# Fitting an antibody Fv to a helical face of an actinomycete dihydroorotate dehydrogenase

How does a binder cover a greasy patch while satisfying the charges around it? This site offers a largely nonpolar helical face and a neighbouring strand, with arginines at one end and glutamates at the other. Burying hydrocarbon is generally favourable, but burying a charge without a partner is costly.

The target is a dihydroorotate dehydrogenase sequence from Actinomycetes, possibly a single domain: MDGVELEYQRLYLPPGTDRRAAVQILTMHAEFGHWELERLRLFPDGSRRVVLRRRRRPGGLPGYLPT

The starting binder is an antibody Fv: VH: EVQLQESGAELVRPGTSVKMSCKAAGYSFSIHFLGWVKQRPGHGLEWIGDIFHGLGLINYNEKFKGKATLTADTSSSTAYMQLSSLTSEDSALYYCARLSLTSGFGLDYWGQGTLVTVSA VL: DIVMTQSPASLSASVGETVTITCRASENINNRLTWYQQKQGKSPQLLVYNADFLDEGVPSRFSGSGSGTQFSLKINSLQPEDFGSYYCQHFGNNSSTFGTGTKLEIK

Predicted complex (target, then binder):
Amino acid sequence: MDGVELEYQRLYLPPGTDRRAAVQILTMHAEFGHWELERLRLFPDGSRRVVLRRRRRPGGLPGYLPT
Amino acid sequence: EVQLQESGAELVRPGTSVKMSCKAAGYSFSIHFLGWVKQRPGHGLEWIGDIFHGLGLINYNEKFKGKATLTADTSSSTAYMQLSSLTSEDSALYYCARLSLTSGFGLDYWGQGTLVTVSA
Amino acid sequence: DIVMTQSPASLSASVGETVTITCRASENINNRLTWYQQKQGKSPQLLVYNADFLDEGVPSRFSGSGSGTQFSLKINSLQPEDFGSYYCQHFGNNSSTFGTGTKLEIK
């Protein structure tokens, strides 16, 4: 790895999440946050657990939490 | 920059199959719809179908069920369309294009098109 | 299936004129209508989405209007680069349909 810093975000899509809503949620993360799909698991109850990844922005964004 | 690069022109015989590709770059391939569009001279644009690979969703125009098969490969960010049982009616220019949420699910980036010629 | 019908199929106009192209849907599609421009030998380009929102970089001489079943694309003060073909499209939940197309030619 060429020193690339990655950040991850987990999403939970509850059982019964409409397909259109799932598309909108994921595509919104791609278009506004430049998130990519790392993993998606569909469980027997119909829930989905999603891991998104992206390259960390140059300099990093300050968190909303103080150091 | 978003780019969609389609495979080269195909000259094929009736009754055979052809598989074309659309390589995506510059955006999150697995969590956008990618659509396929047919254009014949004098017939305008026809929607063939679309694929949202991250959710395993595939939609087909009923006219193209049994004719077109849409697949994708996450590791190469490449979408594929196979056309089967080719006839002269399948001679056309075939585009891939990305659907964008922020453009009302409009097709905001298009490939250059793959020309398919079925010799009969 | 929704049928999208454009009129006119072909239109001749001069530079500087104002033209209007219409698109009719066979059922109510609310504002889920997109307009594309296709210049000869090129891929289509998105112009208008959600019936009346111009895509980024589209000149303000273009405007979309309508809702429900009747929609229009208006081009004020035609420029030489505006000649080509125009398509409307409806994108539904599981399907999509293009309009029949309108060819705009120089008079």

All structures and binding outcomes here come from computation, with none measured experimentally. Residues are numbered sequentially along each chain, without an antibody numbering scheme.

In the starting model, heavy-chain CDR-H1 and CDR-H2 cover target Val23, Leu26, Ala30 and Leu37, CDR-H3 hydrogen-bonds to target Glu31, and the light chain sits by target Arg20. Each round modifies the running best and is compared with it.

## Round 1: heavy-chain His32 to Phe and Phe52 to Tyr

With His32 changed to Phe and Phe52 to Tyr, the Fv underperforms badly in silico. The variant cannot be placed reliably on the target, so its contacts are unknown.

Originally, heavy-chain His32 lies against target Thr27 and Glu31, while heavy-chain Phe52 covers target Val23 and Leu26. Phe32 removes hydrogen-bonding ability beside a carboxylate, and Tyr52 brings a hydroxyl to a nonpolar patch. Either could be responsible.

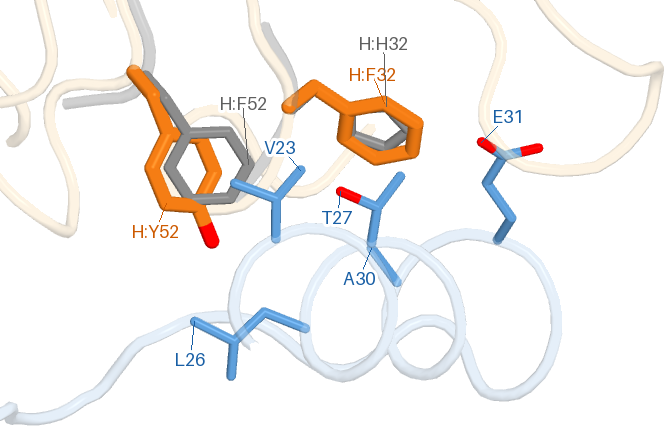
Heavy-chain His32 to Phe and Phe52 to Tyr, overlaid on the earlier pose, with old side chains gray, new ones orange and target residues, including Val23, Leu26, Thr27 and Glu31, blue. Throughout, dashed lines are the polar contacts of just the one model drawn; the text counts only contacts that most of the models share.

## Round 2: heavy-chain Leu101 to Met and light-chain Arg32 to Tyr

Heavy-chain Leu101 to Met, together with light-chain Arg32 to Tyr, is predicted to impair binding severely. No dependable pose emerges.

Leu101, in CDR-H3, rests on target Thr27 and Met28, and its backbone hydrogen-bonds to target Glu31. The more flexible Met may hold that arrangement less well. Replacing light-chain Arg32 removes a positive charge near target Arg20, which looks helpful on paper, but the pairing hides its individual effect.

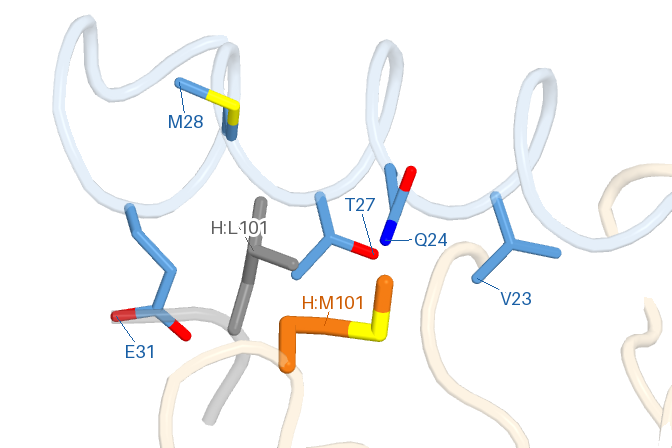
Heavy-chain Leu101 to Met, with target Gln24, Thr27, Met28 and Glu31.

## Round 3: heavy-chain Ile31 to Thr and Leu57 to Glu

When Ile31 becomes Thr and Leu57 becomes Glu, predicted binding is sharply reduced. The position of the Fv becomes uncertain.

Heavy-chain Ile31 nestles among target Leu26, Ala30 and Leu37, where the smaller, more polar Thr would plausibly fit worse. Heavy-chain Leu57 leans against target Arg19. Glu could in principle pair with that arginine, but nothing here shows such a bridge forming.

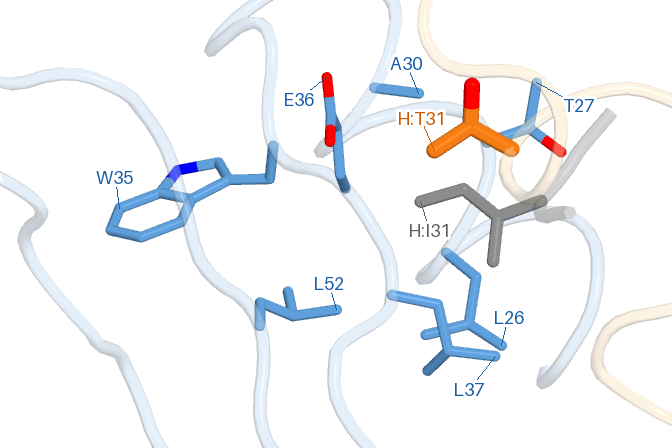
Heavy-chain Ile31 to Thr, superimposed on the earlier pose, with target Leu26, Ala30 and Leu37.

## Round 4: heavy-chain Phe52 to Tyr and Ser100 to Val

Combining Phe52 to Tyr with Ser100 to Val gives a variant that underperforms by a wide margin in silico. Its binding mode is unresolved.

Heavy-chain Ser100 hydrogen-bonds to target Glu31, which the side chain of Val cannot do. Tyr52 again adds a hydroxyl near target Val23 and Leu26. Both variants containing it fare poorly, but each carries another suspect substitution.

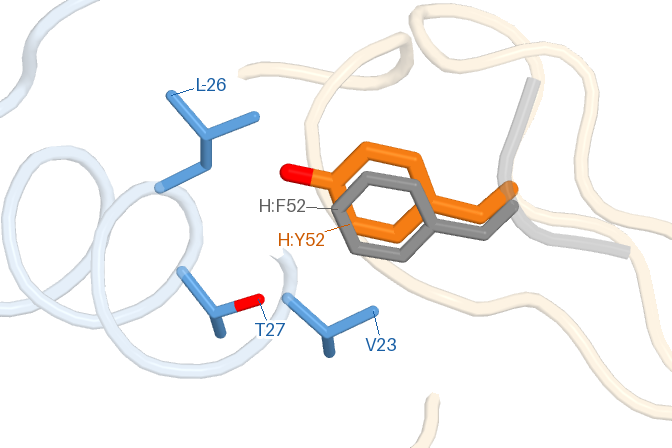
Heavy-chain Phe52 to Tyr, placed on the earlier pose, with target Val23, Leu26 and Thr27.

## Round 5: heavy-chain Ile31 to Leu and light-chain Gly92 to Asn

With heavy-chain Ile31 changed to Leu and light-chain Gly92 to Asn, predicted binding is improved. Both substitutions enter the running best.

Leu31 keeps the contacts with target Leu26, Ala30 and Leu37 and the backbone hydrogen bond to Thr27, and now reaches Glu36. Moving the side-chain branch outward may suit this hollow between helix and strand. Heavy-chain Phe105 also gains contact with target Gln24. Light-chain position 92 has no persistent target contact before or after, though it could influence the shape of CDR-L3, so the credit stays with the pair.

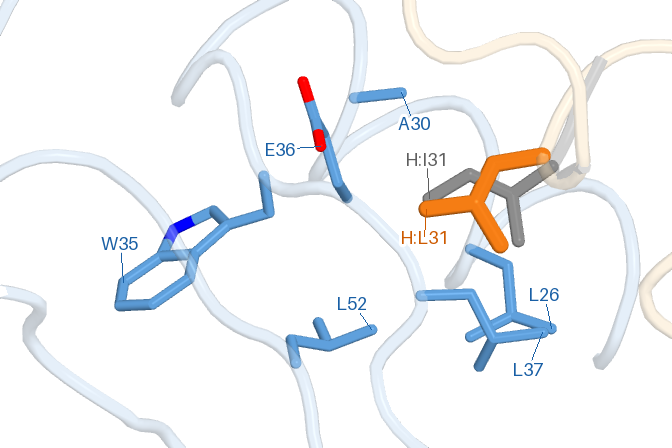
Heavy-chain Ile31 to Leu, with target Leu26, Ala30, Glu36 and Leu37.

## Round 6: heavy-chain Ser28 to Ala and Ser100 to Asp

Changing Ser28 to Ala and Ser100 to Asp is predicted to impair binding greatly. The model settles on no trustworthy complex.

Heavy-chain Ser28 hydrogen-bonds to the backbone of target Trp35 and touches Glu36, and Ala lacks the hydroxyl for that bond. Asp100 would put a negative charge where Ser100 bonds to target Glu31. Both changes are chemically unfavourable, and their effects cannot be separated.

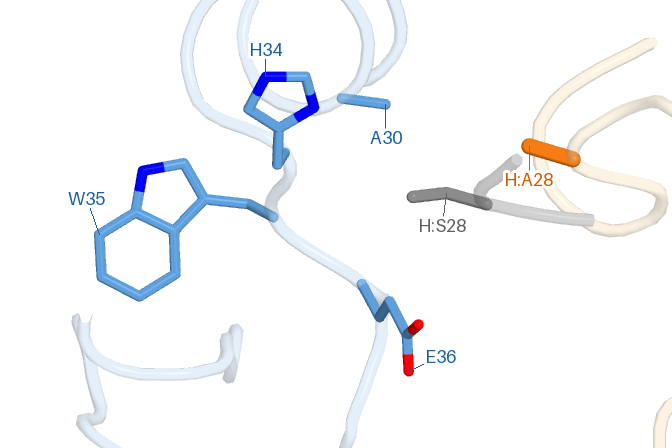
Heavy-chain Ser28 to Ala, with target Ala30, Trp35 and Glu36.

## Round 7: heavy-chain Leu57 to Ile

Swapping Leu57 for Ile leaves predicted binding essentially unchanged. The running best keeps Leu.

Both isomers lie against target Arg19, suggesting that this CDR-H2 position tolerates either branching pattern. Elsewhere, a hydrogen bond that the running best makes between heavy-chain His32 and target Glu31 disappears without evident cost.

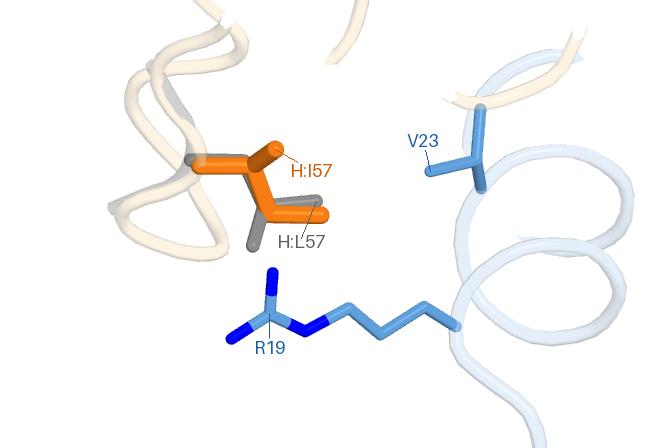
Heavy-chain Leu57 to Ile, with target Arg19 and Val23.

## Round 8: heavy-chain Ser28 to Val

The Ser28 to Val variant markedly underperforms in silico. Val touches target Ala30 and Glu36, but the hydrogen bond to the Trp35 backbone is gone.

Distant contacts shift too. Heavy-chain Phe52 and Leu55 lose target Val23, and Leu57 loses Arg19. In exchange, Phe52 meets target Ala22, Phe33 meets Arg19, and heavy-chain Asp50 forms a salt bridge with Arg19. These gains do not compensate. The serine hydroxyl probably keeps the Fv in register, which would also fit the Ala28 result.

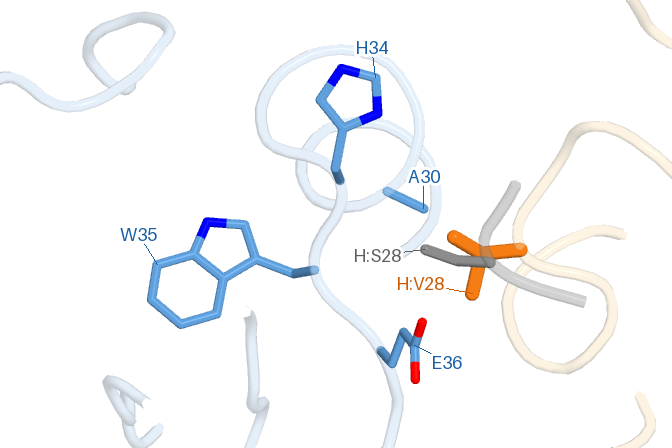
Heavy-chain Ser28 to Val, with target Ala30, Trp35 and Glu36.

## Round 9: heavy-chain Phe33 to Ala

Once Phe33 is replaced by Ala, predicted binding is strongly reduced. The CDR-H1 ring covers target Val23, whereas Ala makes no lasting contact with the target.

As the only substitution, it accounts for the loss. Removing the ring likely leaves a gap over the nonpolar helix face and may also deprive neighbouring loops of support.

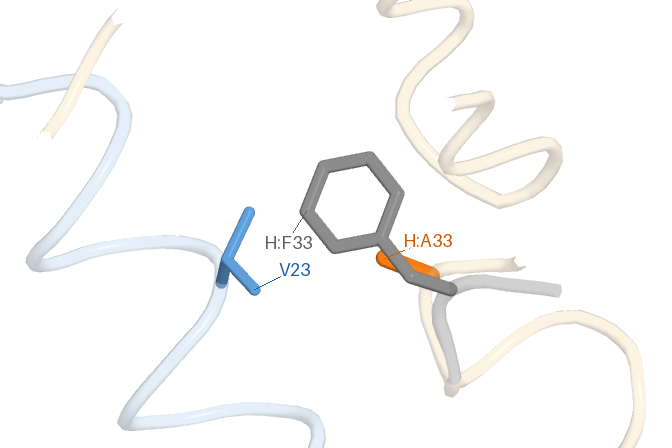
Heavy-chain Phe33 to Ala, with target Val23.

## Round 10: heavy-chain Ser100 to Asn

On its own, Ser100 to Asn is predicted to impair binding substantially. No credible pose remains.

Asn can donate hydrogen bonds, so polarity alone seems insufficient to replace the serine's bond to target Glu31. A tight space that needs a short donor would explain this result and is consistent with the Val and Asp variants.

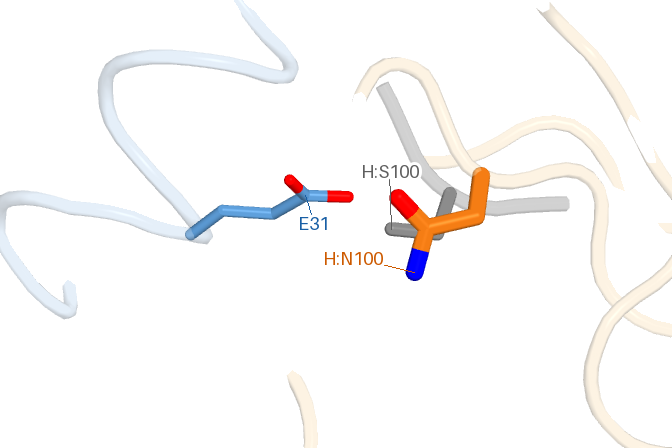
Heavy-chain Ser100 to Asn, with target Glu31.

## Round 11: heavy-chain Leu31 to Phe

Putting Phe in place of Leu31 makes the design underperform heavily in silico. Its placement on the target is unreliable.

Leu fits among target Leu26, Ala30, Glu36 and Leu37, and a rigid aromatic ring is probably too bulky there. Taken with the Ile and Thr variants, this suggests a pocket suited to a medium-sized aliphatic side chain.

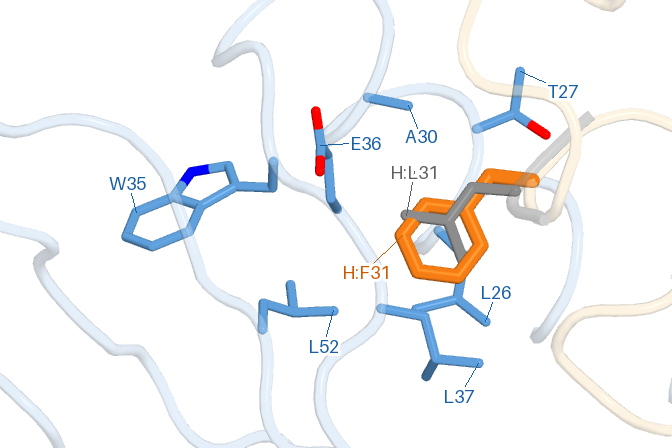
Heavy-chain Leu31 to Phe, with target Leu26, Ala30, Glu36 and Leu37.

## Round 12: heavy-chain Gly54 to Ala and Thr102 to Ser

Carrying Gly54 to Ala and Thr102 to Ser, the variant outperforms the running best in silico. Both are carried forward.

Ser102 preserves the backbone and side-chain hydrogen bonds to target Glu31 while giving up the threonine's packing against Glu31 and Phe32, so that packing appears dispensable. Ala54, like Gly, only grazes target Leu37 and Leu40, but neighbouring heavy-chain Leu55 picks up contact with target Arg48. Ala may steady CDR-H2, or Ser may ease crowding in CDR-H3. The pair does not reveal which.

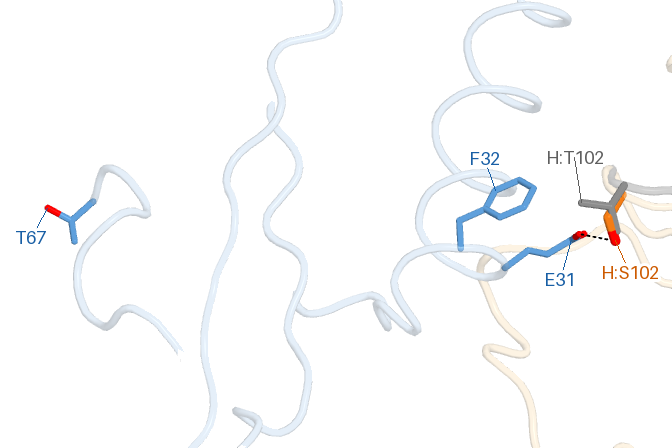
Heavy-chain Thr102 to Ser, with target Glu31 and Phe32.

## Round 13: heavy-chain Leu99 to His

Leu99 to His is predicted to improve binding, and this variant becomes the running best.

Direct contacts do not explain it, since Leu only brushes target Glu31 and His has no consistent target contact. Elsewhere, light-chain Arg32 now lies against target Arg20, and light-chain Asn93 against Arg19. His99 may act indirectly, by adjusting CDR-H3 or the way the two chains sit together.

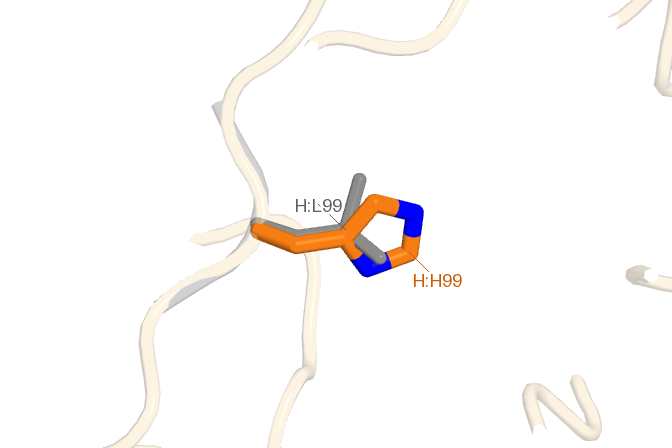
Heavy-chain Leu99 to His, with no target residue near enough to be drawn.

## Round 14: light-chain Phe53 to Asn and Asn94 to Asp

After Phe53 changes to Asn and Asn94 to Asp, predicted binding is about the same. Neither substitution is kept.

Position 53, in CDR-L2, has no regular target contact in either form. Asp94 turns a hydrogen bond with target Arg19 into a salt bridge, and heavy-chain Phe105 gains target Thr27. However, light-chain Asn93 loses its packing and backbone hydrogen bond with Arg19, and light-chain Arg32 loses its packing with target Arg20. The gains and losses may simply cancel.

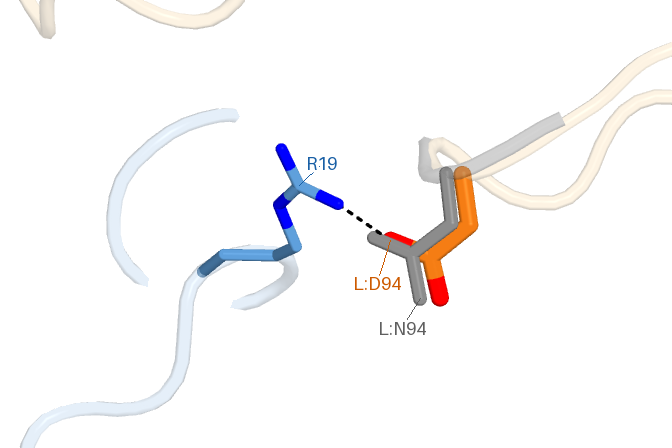
Light-chain Asn94 to Asp, with target Arg19.

## Round 15: heavy-chain Leu57 to Ile and light-chain Asn93 to Gly

Heavy-chain Leu57 to Ile plus light-chain Asn93 to Gly leaves predicted binding greatly reduced. The running best stands.

Ile57 still touches target Arg19. Asn93 lies against both target Arg19 and Arg20 and hydrogen-bonds to Arg19 through its backbone, whereas Gly merely skims Arg20. Because Ile57 alone is neutral in an earlier background, Gly93 is the likelier cause. Round 14 tolerates losing the Asn93 contacts with Arg19, so weaker contact with Arg20 or a floppier CDR-L3 may matter here.

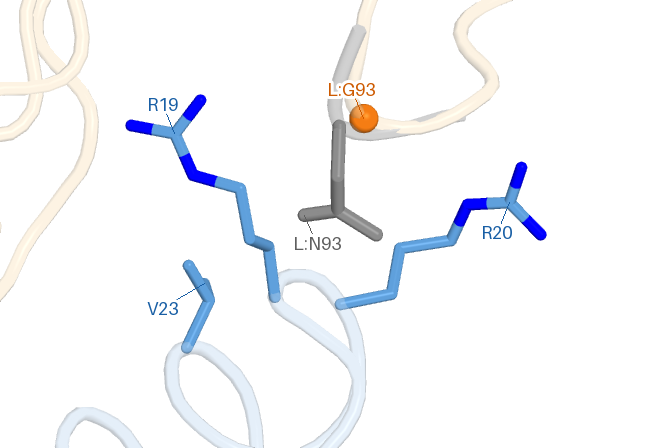
Light-chain Asn93 to Gly, with target Arg19, Arg20 and Val23.

## The resulting design

The best design overall comes from round 13: VH: EVQLQESGAELVRPGTSVKMSCKAAGYSFSLHFLGWVKQRPGHGLEWIGDIFHALGLINYNEKFKGKATLTADTSSSTAYMQLSSLTSEDSALYYCARHSLSSGFGLDYWGQGTLVTVSA VL: DIVMTQSPASLSASVGETVTITCRASENINNRLTWYQQKQGKSPQLLVYNADFLDEGVPSRFSGSGSGTQFSLKINSLQPEDFGSYYCQHFNNNSSTFGTGTKLEIK

It carries heavy-chain Ile31 to Leu, Gly54 to Ala, Leu99 to His and Thr102 to Ser, plus light-chain Gly92 to Asn. It far outperforms the starting Fv in silico, and its interface is modelled with confidence.

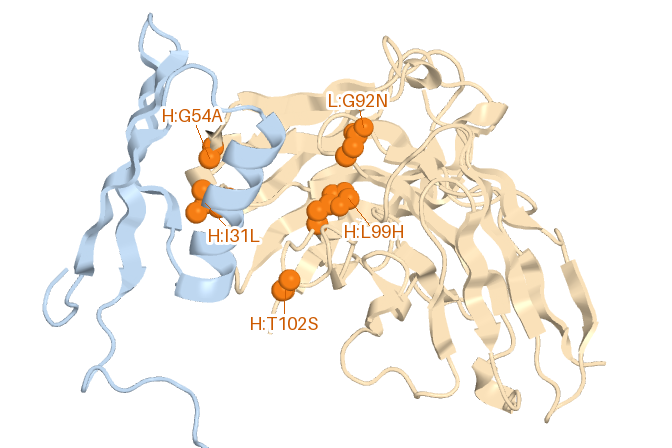
The whole final complex, with the target pale blue, the binder pale orange and side chains that differ from the start as orange spheres.

## What this target wants from a binder

The predictions favour closely fitted hydrophobic cover over target Val23, Leu26, Ala30 and Leu37. On the heavy chain, that means a medium aliphatic residue at 31, preferably Leu, and a large ring at 33, supported by Phe52, Leu55 and Phe105. Leu101 covers target Thr27 and Met28, while position 57 accepts Leu or Ile.

At the polar edges they favour small hydroxyl side chains: heavy-chain Ser28 for the target Trp35 backbone, and Ser100 and Ser102 for target Glu31, alongside His32. Light-chain Asn93 and Asn94 engage the target's Arg19 and Arg20 end, where a variant with an added salt bridge shows no net gain. Heavy-chain His99 is favoured despite lacking direct contact, while heavy-chain Ala54 and light-chain Asn92 are supported only as members of pairs.

The predictions argue against an aromatic at heavy-chain 31, truncating Phe33, removing the Ser28 hydroxyl, enlarging Ser100 and, less certainly, Gly at light-chain 93.